The target is a bacterial 2Fe-2S ferredoxin-type domain-containing protein.

Target sequence: MTMVTFISADGENRLEVDAPAGAVLLEVAQAAGQPLEGTCEGQMACSTCHVIVDAADFDRLPRASEDEEDMLDLAAAATRTSRLACQIILSEQLDALTVRIPGEFNNMQGM

Starting nanobody, numbered sequentially along the chain: QVQLVESGGGLVQAGGSLRLSCAASGFTSSNKYRHWYRQAPGKEREWVAAINPGGGLTHYADSVKGRFTISRDNAKNTVYLQMNSLKPEDTAVYYCNVYVFDGAYDYYDYWGQGTQVTVSA

All structures here are computed rather than measured, and every verdict on binding is a prediction drawn from a modeled interface.

Introducing isoleucine in place of Tyr33, tyrosine in place of Leu57 and glutamate in place of Tyr105 into the binder sharply lowers its predicted affinity. Originally, Tyr33 in CDR1 rests against the target's Val24 and Glu27, Leu57 in CDR2 against its Cys86, and Tyr105 in CDR3 against its Leu15. The mutant has no reliable pose, so the loss cannot be traced to any one mutation.

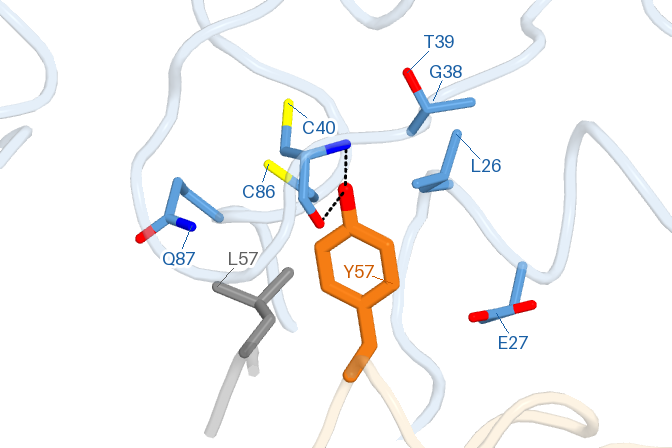
Tyrosine in place of Leu57 near target Leu26, Cys86 and Gln87, with the old side chain gray, the new one orange and target residues blue. Each close-up shows one of several predicted models, with close polar atoms joined by dashes; the text follows the consensus of the predictions, so the two can differ.

What glutamate in place of Leu57, leucine in place of Tyr99 and methionine in place of Tyr107 do to predicted binding is improve it. Glu57 keeps the contact with the target's Cys86, adds its Gly42, and forms a backbone-to-backbone hydrogen bond with its Glu41. In CDR3, Leu99 reaches target Glu27 as well as Pro20, while Met107 retains Pro20 and gives up Met1. Slimmer side chains may fit better around the proline, though the credit is shared. All three mutations carry forward.

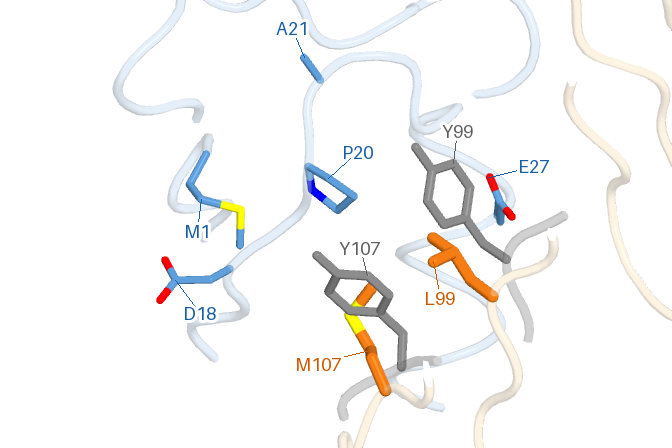
Methionine in place of Tyr107 and leucine in place of Tyr99, with target Met1, Pro20 and Glu27.

The outcome of asparagine in place of Gly54, histidine in place of Glu57 and asparagine in place of Tyr105 is a predicted loss of binding. Gly54 only grazes the target's Glu41, but the other mutations replace residues that meet its Glu41, Gly42, Cys86 and Leu15. Without a dependable pose, the cause stays open.

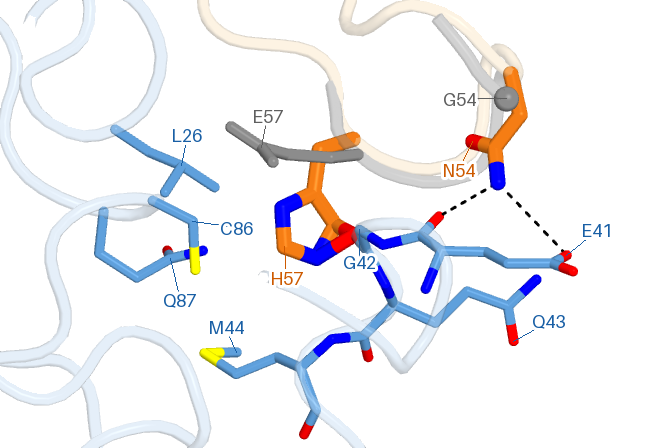
Histidine in place of Glu57 and asparagine in place of Gly54, with target Glu41, Gly42 and Cys86.

Modeling aspartate in place of Gly56, isoleucine in place of Glu57 and leucine in place of Phe101 suggests much poorer binding, and yields no trustworthy pose. In the best design so far, Gly56 hydrogen-bonds through its backbone to the target's Gln43, and Phe101 lies against its Ala31. Glycine allows backbone shapes that other residues resist, so replacing it could distort CDR2.

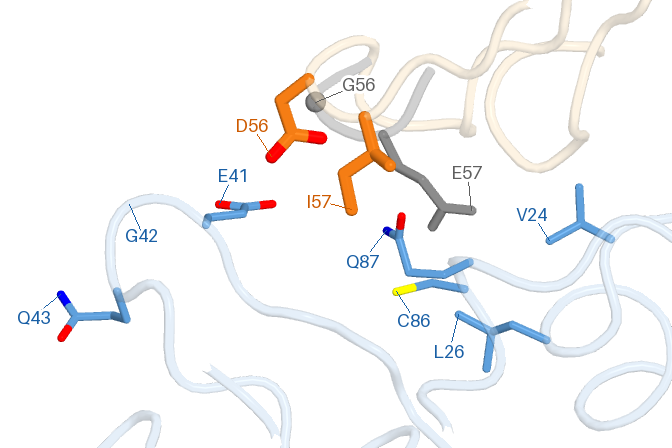
Isoleucine in place of Glu57 and aspartate in place of Gly56, with target Glu41, Gly42 and Gln43.

Of the best design so far and a mutant with alanine in place of Asp109, the better predicted binder is the mutant, by a wide margin. Neither residue at this CDR3 position touches the target steadily, so the effect appears indirect. The binder's Met107 gains a backbone-to-backbone hydrogen bond with target Asp18, Asn52 gains a hydrogen bond to target Glu41, and His35 settles against target Glu27, while Tyr105 leaves target Leu15. Removing the charge may ease repulsion from this acidic target or let CDR3 rearrange. Ala109 is retained.

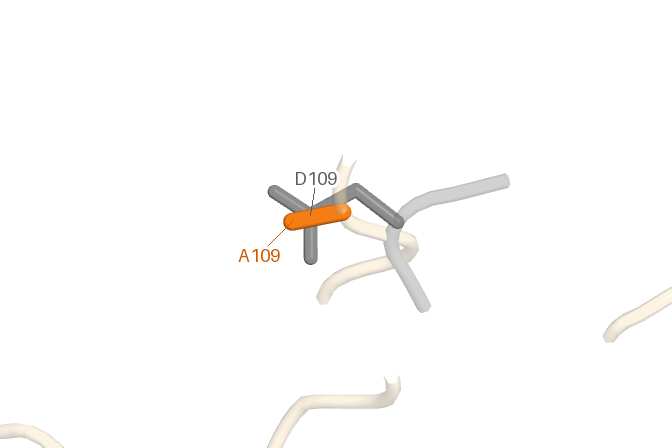
Alanine in place of Asp109, with no target residue near enough to be drawn.

Introducing tryptophan in place of Tyr33, arginine in place of Gly54 and tryptophan in place of Phe101 greatly lowers predicted affinity. Phe101 by now covers a hydrophobic patch formed by the target's Val17, Ala31 and Ala32. All three replacements add bulk and may crowd the interface, but no credible pose emerges to confirm this.

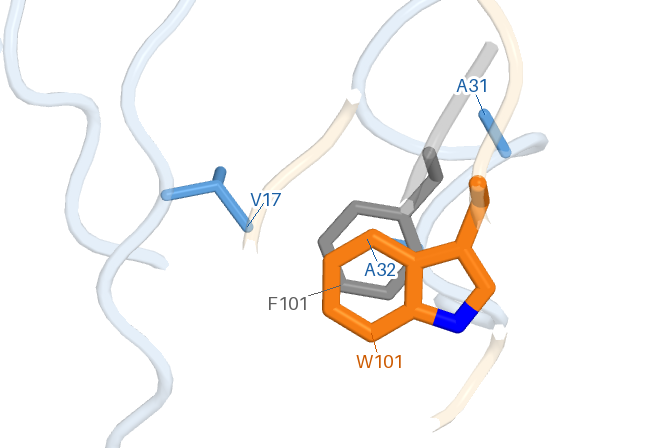
Tryptophan in place of Phe101, with target Val17, Ala31 and Ala32.

What valine in place of Tyr33 does to predicted binding is reduce it severely. This mutation alone leaves the binder without a reliable pose. Tyrosine's ring spans the target's Val24 and Glu27, and a short, branched side chain probably cannot cover the same surface.

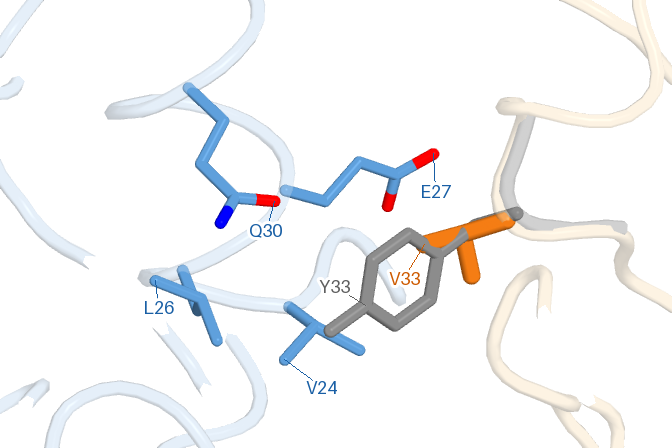
Valine in place of Tyr33, laid onto the earlier design's pose, with target Val24 and Glu27.

The outcome of serine in place of each of Gly55, Phe101 and Asp106 is a large predicted loss of binding. Ser101 touches the target's Ala31 and hydrogen-bonds to its backbone, but abandons its Val17 and Ala32. Ser106 removes a negative charge beside target Asp18, and Ser55 makes no lasting contact. The binder's Asn52 also loses its bond to target Glu41. Uncovering the hydrophobic patch plausibly costs more than the new bond and charge relief return.

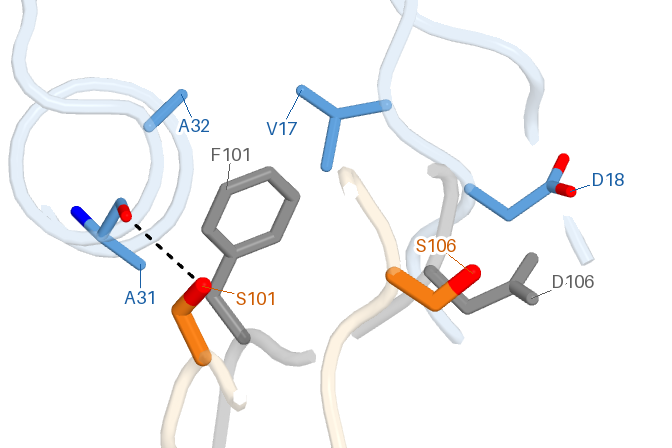
Serine in place of Phe101 and Asp106, with target Val17, Asp18, Ala31 and Ala32.

Modeling tyrosine in place of Phe101, phenylalanine in place of Ala104 and leucine in place of Asp106 suggests better binding. Tyr101 covers the same patch, and Phe104, like alanine, only brushes the target's Leu15 and Glu16. The clearest difference is Leu106, which lies against target Asp18 where aspartate had placed a like charge. Relieving that repulsion is a likely contributor, though it is not tested alone. This mutant becomes the best design so far.

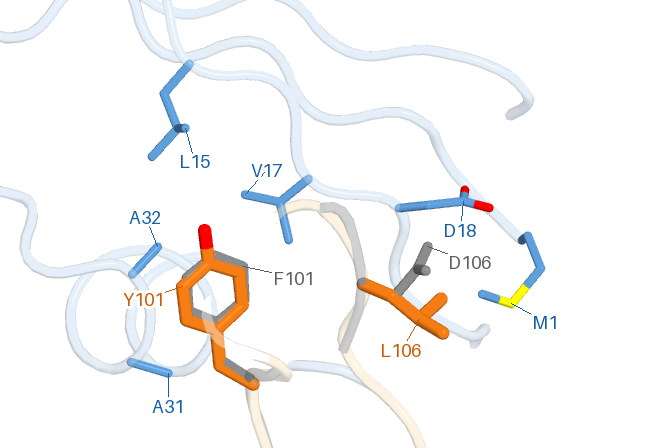
Tyrosine in place of Phe101 and leucine in place of Asp106, with target Val17, Asp18, Ala31 and Ala32.

Between the best design so far and a mutant with phenylalanine in place of Tyr33, tyrosine in place of Phe104 and phenylalanine in place of Tyr105, the better predicted binder is the former. Each position keeps its contacts, including the backbone bond from binder residue 105 to target Asp18. In CDR2, however, Asn52 and Gly56 lose their hydrogen bonds to the target's Glu41, and Gly56 its bond to target Gln43. The local contacts do not explain this shift.

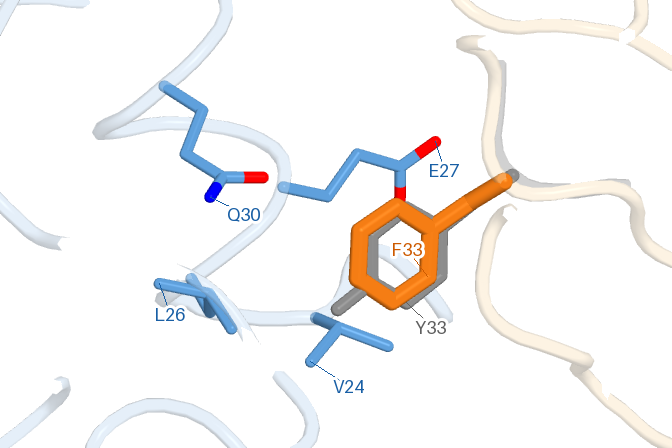
Phenylalanine in place of Tyr33, with target Val24 and Glu27.

Introducing valine in place of Glu57, valine in place of Tyr101 and phenylalanine in place of Leu106 lowers predicted affinity steeply. Val57 touches the target's Gly42 and Gln43 but loses its Glu41 and Cys86, and the backbone bonds of neighboring Gly56 disappear. Val101 reaches only Ala31 of the target's patch. Phe106 adds a contact with target Met1, which apparently cannot offset the losses in both loops.

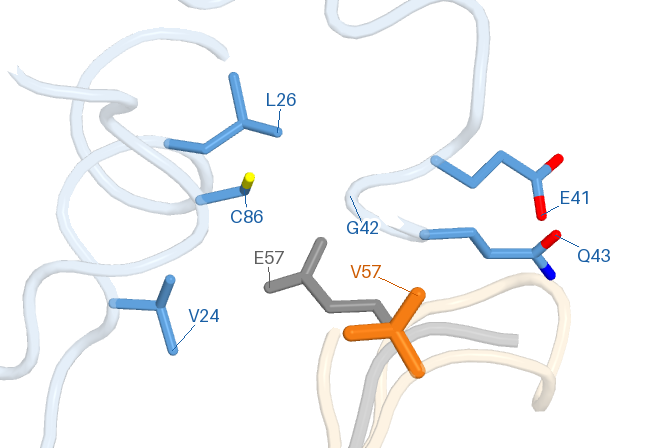
Valine in place of Glu57, with target Glu41, Gly42, Gln43 and Cys86.

What phenylalanine in place of Tyr101 does to predicted binding is essentially nothing. Either ring covers the target's Val17, Ala31 and Ala32, so the hydroxyl seems dispensable. This suggests that the earlier gain owes more to the binder's Leu106 or Phe104. Tyr101 stays.

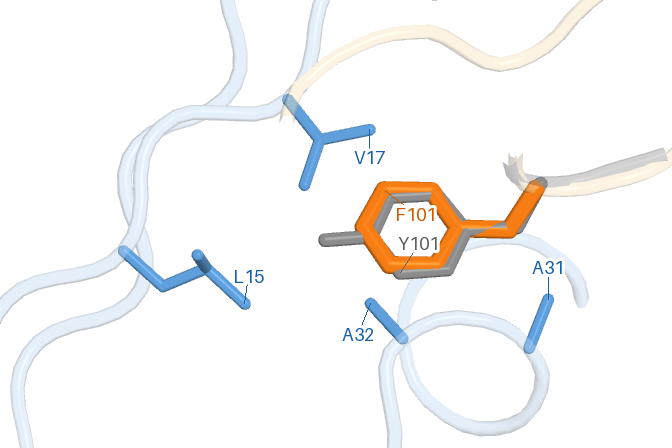
Phenylalanine in place of Tyr101, with target Val17, Ala31 and Ala32.

The outcome of threonine in place of Gly55, aspartate in place of Glu57 and phenylalanine in place of Leu99 is a heavy predicted loss of binding. Asp57 only skims the target's Cys86 and Gln87 and loses the backbone bond to its Glu41, suggesting that charge alone is not what makes glutamate useful. Thr55 makes only faint contact. Phe99 keeps target Pro20 and Ala23 but loses Glu27, and the binder's framework Glu44 comes close to the like-charged Glu92 of the target.

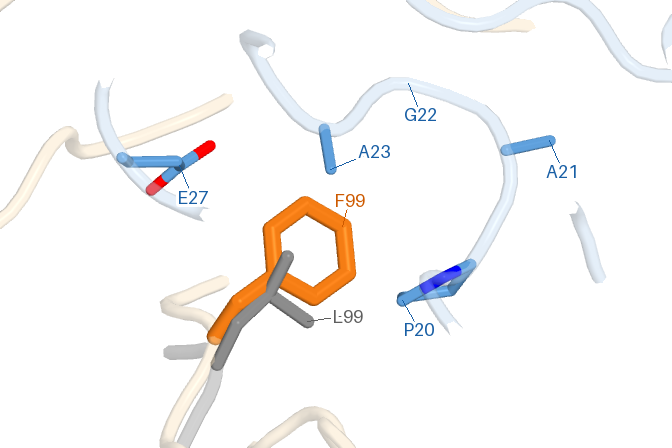
Phenylalanine in place of Leu99, with target Pro20, Ala23 and Glu27.

Modeling serine in place of Tyr33, tyrosine in place of Phe104 and valine in place of Leu106 suggests far poorer binding, with no dependable pose. Losing the ring over the target's Val24 and Glu27 may be enough, as it is with valine at that position, although shortening the side chain against target Asp18 could contribute.

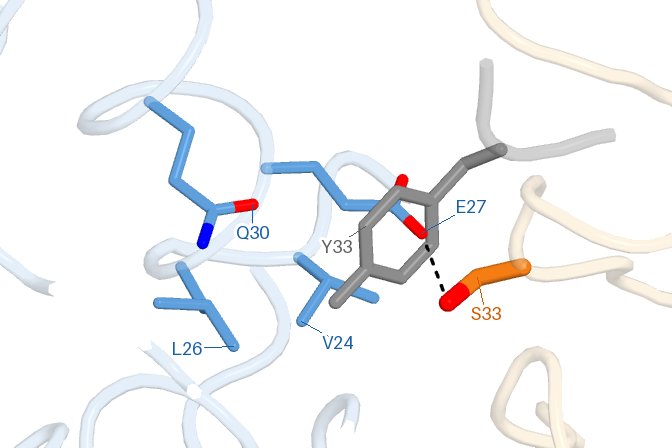
Serine in place of Tyr33, with target Val24 and Glu27.

Of the best design so far and a mutant with arginine in place of His35, asparagine in place of Gly56 and methionine in place of Tyr101, the former is predicted to bind better. Arg35 in CDR1 forms a salt bridge with the target's Glu27 but loses histidine's hydrogen bond to the backbone of target Gly22. Asn56 touches target Gly42, yet the backbone bonds from binder positions 56 and 57 vanish. Met101 still covers the hydrophobic patch. The salt bridge seems not to repay the lost hydrogen bonds.

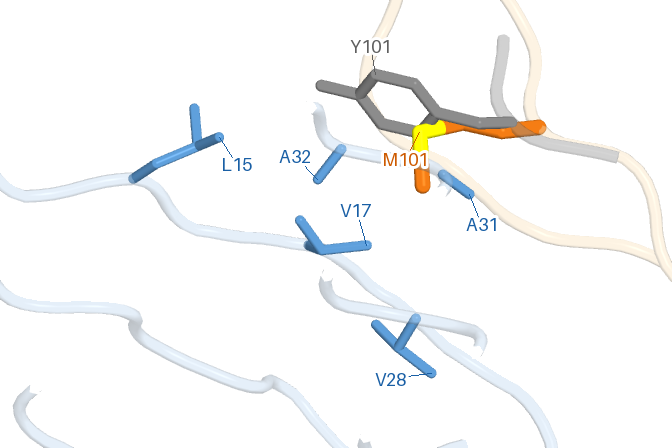
Methionine in place of Tyr101, with target Val17, Ala31 and Ala32.

Introducing lysine in place of Tyr33, tyrosine in place of Glu57 and tryptophan in place of Met107 strongly lowers predicted affinity, and no convincing pose remains. Met107 by now fits against the target's Ala19, Val28 and Ala31, where a rigid tryptophan may be too large. The other mutations also replace well-connected residues, so the blame cannot be divided.

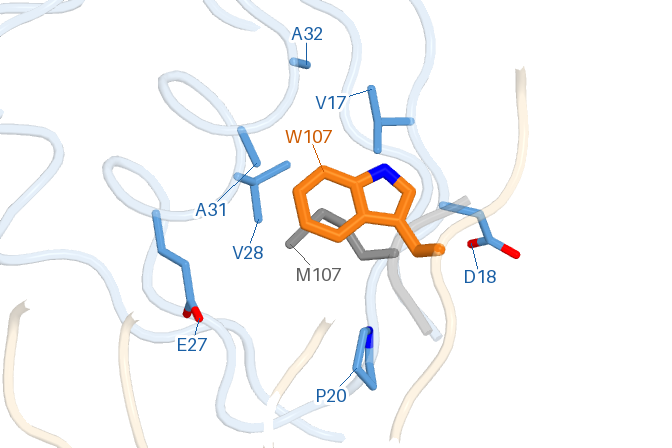
Tryptophan in place of Met107, laid onto the earlier design's pose, with target Asp18, Val28 and Ala31.

The best design overall carries Glu57, Leu99, Tyr101, Phe104, Leu106, Met107 and Ala109, and is predicted to bind far better than the starting nanobody.

Final sequence: QVQLVESGGGLVQAGGSLRLSCAASGFTSSNKYRHWYRQAPGKEREWVAAINPGGGETHYADSVKGRFTISRDNAKNTVYLQMNSLKPEDTAVYYCNVLVYDGFYLMYAYWGQGTQVTVSA

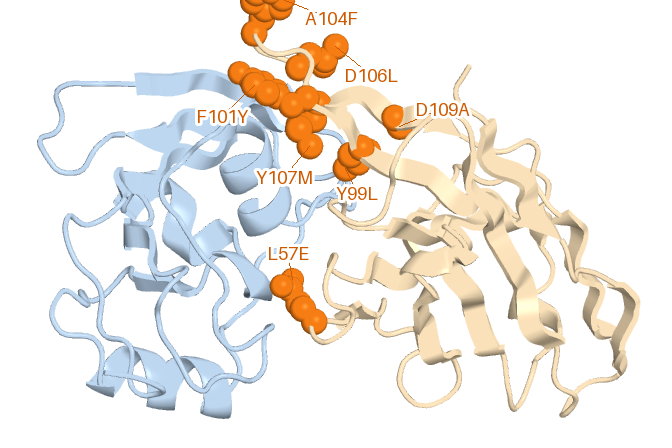
The final complex, with the target pale blue, the binder pale orange and side chains that differ from the start as orange spheres.

The predictions favor a binder that keeps Tyr33 over the target's Val24 and Glu27, with His35 hydrogen-bonding nearby. In CDR2 they favor Asn52, Gly56 and Glu57, which hydrogen-bond to the target's Glu41–Gln43 loop, largely through the backbone. The binder's Tyr37, Trp47 and His59, never varied, add contacts at target Ala21, Gly22, Cys86, Gln87 and Ile89.

In CDR3 the predictions favor tyrosine or phenylalanine at 101 over the target's hydrophobic patch, leucine at 99 against its Pro20, and a flexible methionine at 107, with the backbones of 105 and 107 bonding to target Asp18. They favor uncharged side chains over aspartate at 109 and, less certainly, at 106. They disfavor losing the ring at 33 and, on evidence from combined mutations only, small side chains at 101 or replacement of Glu57 and the CDR2 glycines.